# Tuning a nanobody against a bacterial acyltransferase

An arginine stands out from an alanine-rich patch of helices on our target, a phospholipid/glycerol acyltransferase domain-containing protein from Planctomycetota. It offers a binder both a positive charge to pair with and a long side chain to lean against.

The target sequence: MNAPRRAWYALLQQVARVLFVVVFGIRVYHRHRLPRRGGVLVVANHQSYLDPILAAVGMPRPYHPMARESLFRFAPFRWLIRSLYAFPVRRGRADVAAVREAMRRLKAGAVVLMFPEGTRTRDGSIRPLHGGPVAIAVRAAVPLVPMVIDGAFEAWPRTRPLPRPHTIRVACGRPVSAAQAAAGDPDDVMAGLRQQMLDLQAELRRMGAGAV

The starting binder, a 126-residue nanobody: QVQLQESGGGLVQAGGSLRLSCAASERISNIFAMGWFRQGPGKEREFAAAIFPDVDTTYYADSVKGRFTISRDNDKNTVYLQMNSLKPDDTAVYYCAAVLNPYYTALRSRDYYKYWGQGTQVTVSS

Numbering runs sequentially along each chain and follows no antibody scheme. However plausible they look, all structures and binding effects here are computed, not measured.

That arginine is the target's Arg139, and the binder's CDR1 and CDR2 loops gather around it, while CDR3 reaches toward target Ala135 and Ala183. Each round makes one or more swaps in the best binder so far, called the reference.

## Round 1: R108G

The binder's Arg108, in CDR3, rests against target Ala183. Adding R108G should make binding weaker, so the reference stays. The variant has no reliable predicted placement; glycine probably gives up useful contact and loosens the loop.

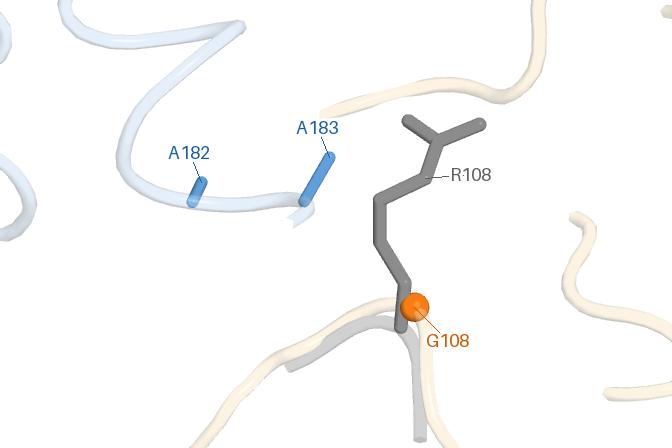
R108G beside target Ala182 and Ala183, with the old side chain in gray, the new residue in orange and the target in blue. Here and below, any dashes link polar atoms that lie close in one sampled model; some don't hold up in repeat predictions, and the text doesn't count them.

## Round 2: F32Y

Phe32, in the binder's CDR1, lies against target Arg139. Carrying F32Y, the binder is predicted to bind better and becomes the reference.

Tyr32 keeps that contact, binder Val55 now meets Arg139 too, and binder Thr105 leaves target Ala135. A more polar ring may suit the charged neighbor, although no new hydrogen bond appears.

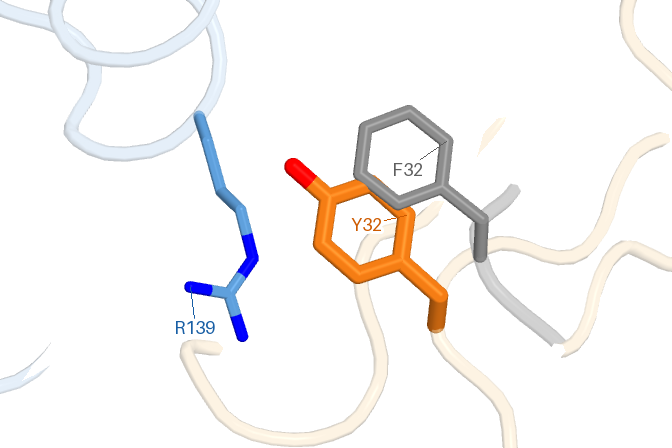
F32Y next to target Arg139.

## Round 3: Y104F+T105E

In CDR3, Tyr104 contacts target Gly132, and Thr105 grazes target Pro186. The computed verdict on Y104F+T105E is strongly detrimental, and the pair is dropped.

No dependable complex emerges. The glutamate may be repelled by nearby target Asp185, but the two swaps cannot be separated.

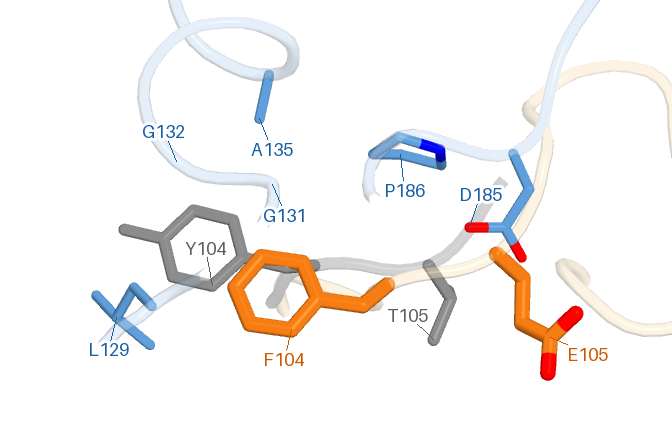
Y104F+T105E with target residues including Gly132, Asp185 and Pro186.

## Round 4: A106S

Binder Ala106 brushes the target's Gly184, Asp185 and Pro186. Introduced into the reference, A106S produces a predicted gain in binding and is kept.

Ser106 hydrogen-bonds to the backbone of target Ala182 and Ala183, sits against Gly184 and makes a backbone hydrogen bond to Asp185. Helix ends expose backbone carbonyls, which likely explains why a small hydroxyl helps. Elsewhere, binder Tyr59 picks up target Ala178 and Ala179, binder Leu107 meets target Ala182, and binder Val55 leaves Arg139.

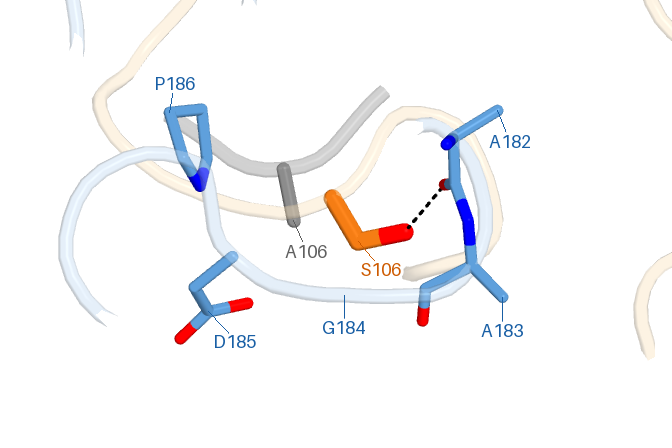
A106S against the target stretch from Ala182 to Pro186.

## Round 5: F52Y+S106R

Phe52, in CDR2, presses on target Val138 and Arg139, while binder Ser106 holds the helix end. Against the target, F52Y+S106R is predicted to perform far worse than the reference and is discarded.

The variant cannot be placed with confidence. Arginine may be too large for the serine's niche, or the added hydroxyl at 52 may crowd a snug contact.

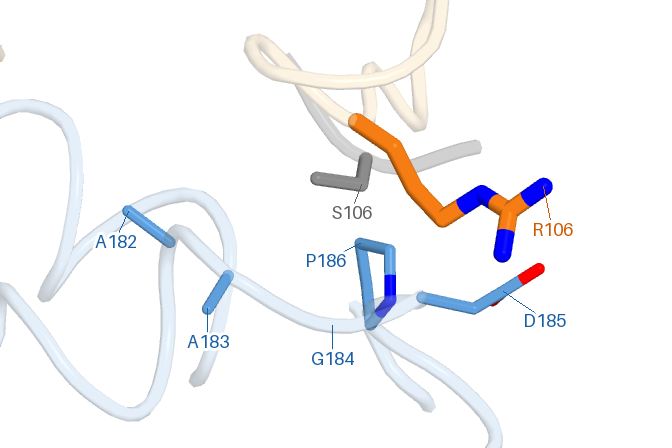
S106R beside target Ala182 through Pro186.

## Round 6: Y103S+T105V

In CDR3, Tyr103 has no lasting target contact, and Thr105 skims target Asp185 and Pro186. Adding Y103S+T105V should make binding tighter, and both swaps carry forward.

Ser103 still has no steady partner, and Val105 skims the same two residues, so the contacts do not explain the gain.

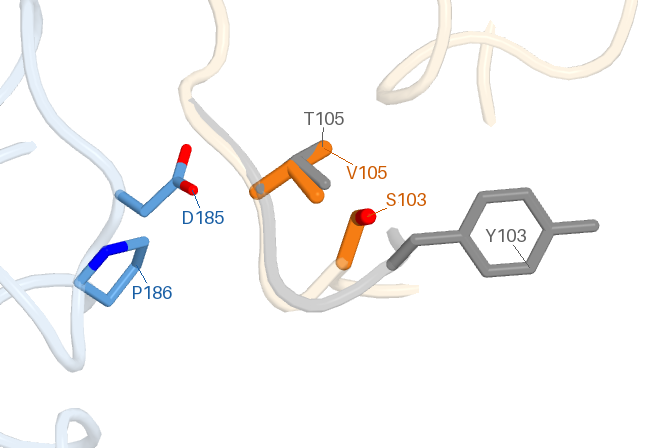
Y103S+T105V with target Asp185 and Pro186.

## Round 7: N30S+Y104S+R108H

On the binder, Asn30 in CDR1 has no regular target partner, Tyr104 lightly touches target Asp185 and Pro186, and Arg108 leans on target Ala183. Carrying N30S+Y104S+R108H, the binder improves in predicted binding and becomes the reference.

These positions keep their contact patterns, but binder Leu107 gains a backbone-to-backbone hydrogen bond with target Ala182. CDR3 may settle more closely, though no single swap can take the credit.

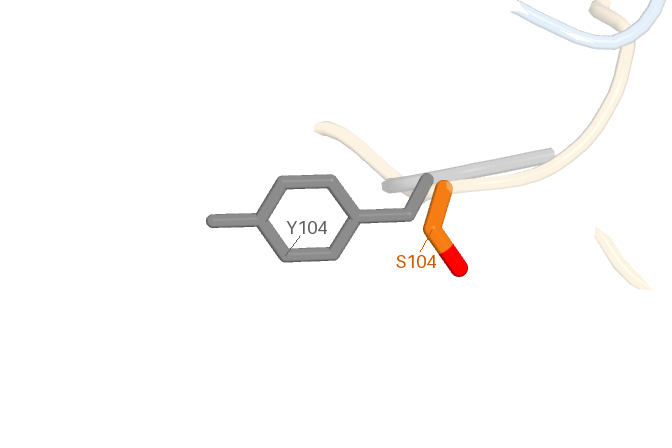
Y104S, with no target residue near enough to draw.

## Round 8: Y32R+Y59L+S106T

Binder Tyr32 flanks Arg139, and binder Ser106 grips the helix end. Tyr59, in CDR2, hydrogen-bonds to the backbone of target Val138 and covers that residue, Ala178, Ala179 and Ala182. Y32R+Y59L+S106T is computed to be highly detrimental, so the reference stands.

No trustworthy pose results. Losing Tyr59's ring and hydroxyl is a plausible cause, as is putting a positive charge beside Arg139.

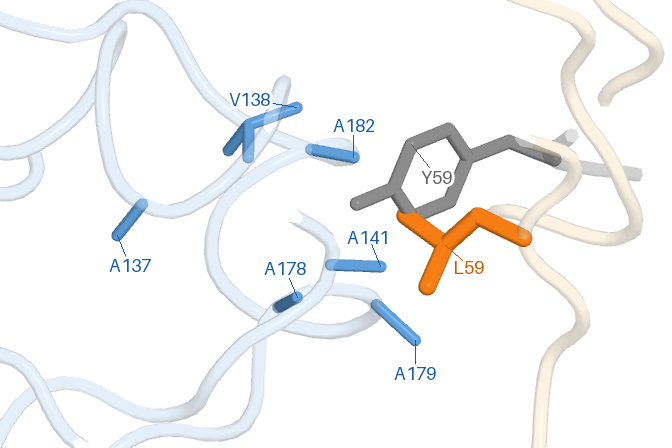
Y59L among target residues including Val138, Ala178, Ala179 and Ala182.

## Round 9: V55I+T57R

In CDR2, Val55 touches target Met103 and Lys107. Binder Thr57 hydrogen-bonds to Lys107 and the Arg139 backbone, nestling against Arg139 and target Ala141. Introducing V55I+T57R produces a loss in modelled binding, and neither swap is kept.

Ile55 shifts to Arg139, and Arg57 retains only Ala141. The two lost hydrogen bonds are the likeliest cost, though Ile55 may contribute.

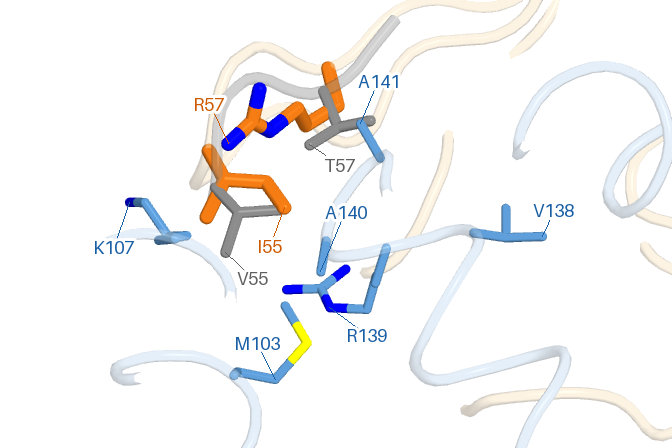
V55I+T57R near target Met103, Lys107, Arg139 and Ala141.

## Round 10: S106G+L107F

Binder Ser106 and Leu107 both hydrogen-bond to the target backbone around Ala182. The S106G+L107F variant is expected to perform far worse than the reference and is set aside.

Gly106 keeps only the backbone bond to target Asp185. Phe107 touches target Val138 and Ala182 but loses its backbone bond. Binder Thr57 also leaves target Ala141, and binder Tyr59 leaves target Ala178 and Ala179. The missing hydroxyl and bulkier ring may together unseat both loops.

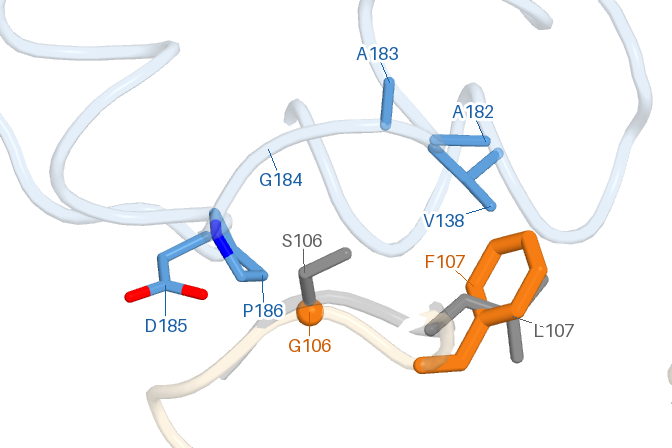
S106G+L107F with target Val138 and Ala182 through Pro186.

## Round 11: T57Y+Y59M

Binder Thr57 and Tyr59 bond to the target backbone at Arg139 and Val138, respectively. Adding T57Y+Y59M should make binding much weaker, so the reference is unchanged.

The binder finds no convincing position. Tyrosine may not fit the threonine's space, and methionine cannot replace Tyr59's hydroxyl.

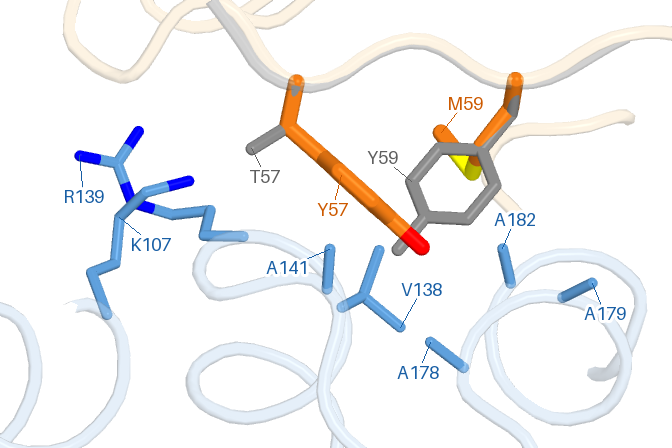
T57Y+Y59M laid onto the reference pose, near target Lys107, Val138 and Arg139.

## Round 12: F52H+D54N

Binder Phe52 lies over target Val138 and Arg139, and binder Asp54 forms a salt bridge with that arginine. Carrying F52H+D54N, the binder is severely impaired in predicted binding, and the pair is rejected.

Its placement is uncertain. Asparagine removes the negative charge and histidine offers less hydrophobic surface, so either could loosen the hold on Arg139.

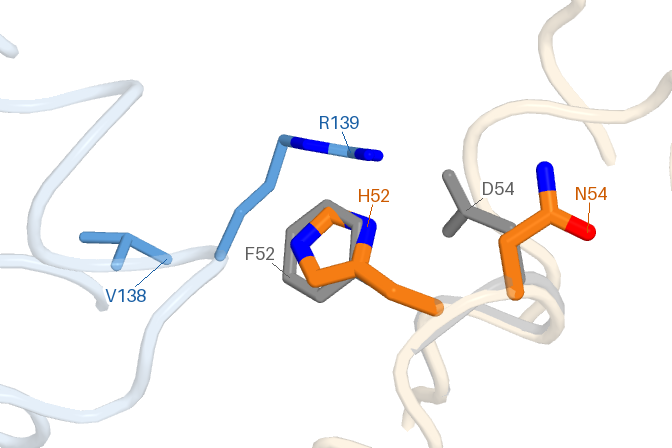
F52H+D54N laid onto the reference pose, beside target Val138 and Arg139.

## Round 13: S106T

Binder Ser106 bonds to target Ala182, Ala183 and Asp185 and touches Gly184. The computed verdict on S106T alone is inconsequential, and serine stays.

Thr106 preserves all those contacts, presumably because it too is small and carries a hydroxyl, although binder Leu107 loses its backbone bond. This points to the other two swaps as the likelier trouble in round 8.

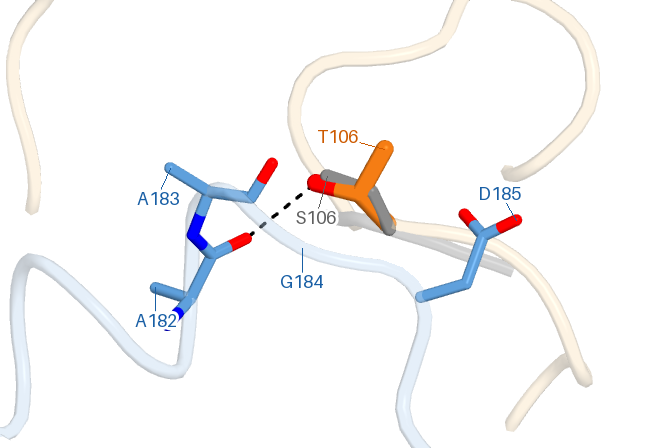
S106T against target Ala182 through Asp185.

## Round 14: Y59D+S104G

Binder Tyr59 covers target Val138 and the adjoining alanines, while binder Ser104 just reaches target Asp185 and Pro186. Introduced into the reference, Y59D+S104G produces a large predicted loss and is dropped.

No reliable complex is found. A short, charged aspartate probably suits this nonpolar patch poorly, and glycine may also slacken CDR3.

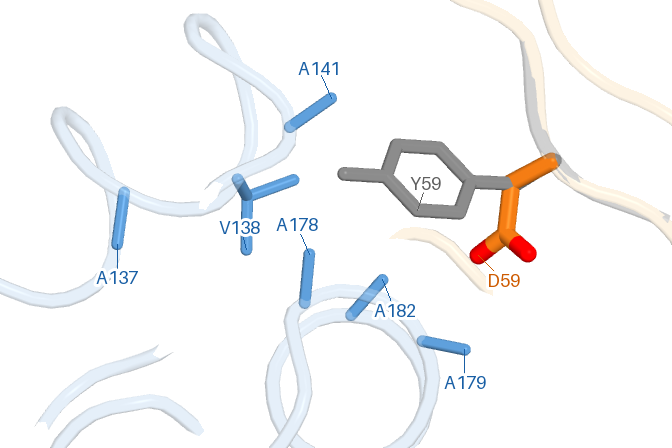
Y59D laid onto the reference pose, near target Val138, Ala178, Ala179 and Ala182.

## Round 15: Y32L+S104D+S106L

The binder's Tyr32 touches Arg139, its Ser104 grazes target Asp185 and Pro186, and its Ser106 bonds to the helix end. Y32L+S104D+S106L is predicted to perform far worse than the reference and goes no further.

Leu32 still meets Arg139, but Asp104 lands near the like charge of target Asp187. Leu106 touches Asp185 and Pro186 without hydrogen bonds. Binder Leu107 loses target Ala182, while binder Val105 gains target Ala135 and Val138. Repulsion and lost bonds likely outweigh the new contacts.

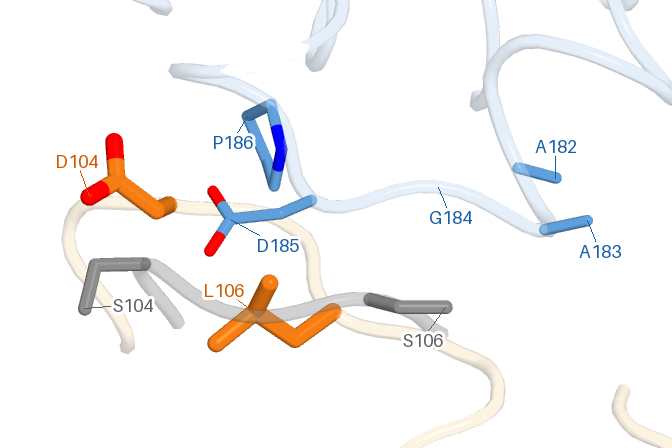
S104D+S106L beside target Ala182 through Pro186.

## Round 16: V105W

Binder Val105 makes only glancing contact with target Asp185 and Pro186. Adding V105W should leave binding about the same, so valine stays. Trp105 touches the same pair just as lightly, suggesting that its extra bulk lies outside the interface.

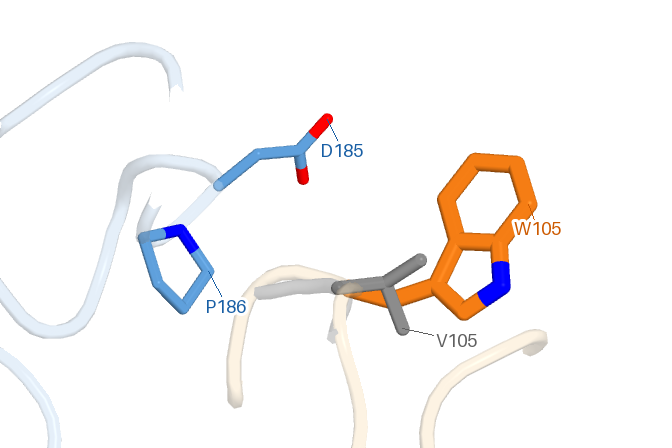
V105W near target Asp185 and Pro186.

## What this target wants from a binder

The best design is the reference from round 7, carrying N30S+F32Y+Y103S+Y104S+T105V+A106S+R108H. It is predicted to bind far better than the start, with a confidently modelled interface.

Its sequence: QVQLQESGGGLVQAGGSLRLSCAASERISSIYAMGWFRQGPGKEREFAAAIFPDVDTTYYADSVKGRFTISRDNDKNTVYLQMNSLKPDDTAVYYCAAVLNPSSVSLHSRDYYKYWGQGTQVTVSS

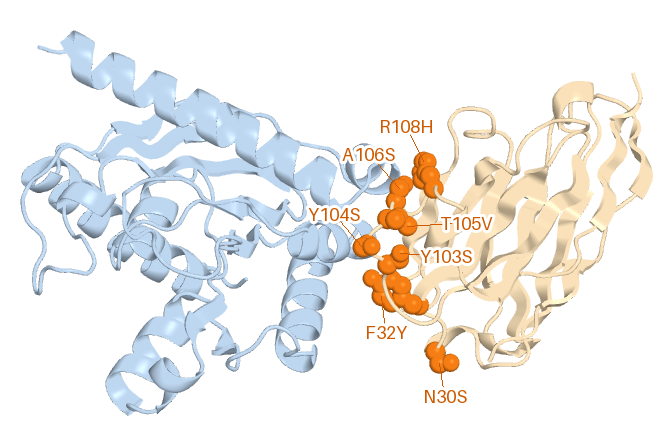
The final complex, with the target pale blue, the binder pale orange and the side chains changed from the start as orange spheres.

The predictions favor surrounding target Arg139 with the binder's Tyr32, Phe52 and negatively charged Asp54. Nearby, they favor compact Val55 against target Met103 and Lys107, small hydrogen-bonding Thr57, and Tyr59, whose ring covers the nonpolar patch while its hydroxyl reaches the backbone. These CDR2 residues were only changed alongside others, so their individual importance is inferred.

In CDR3, the clearest preference is a small hydroxyl side chain at 106, serine or threonine, to bond with the target backbone at Ala182 and Ala183. Binder Leu107 and His108 rest on those same alanines, and position 105 has room for valine or tryptophan.

The predictions argue against glycine at 108. With less certainty about each swap, they also disfavor bulky residues at 57 or 106, replacing Tyr59, and acidic side chains at 104 or 105, near the target's Asp185 and Asp187.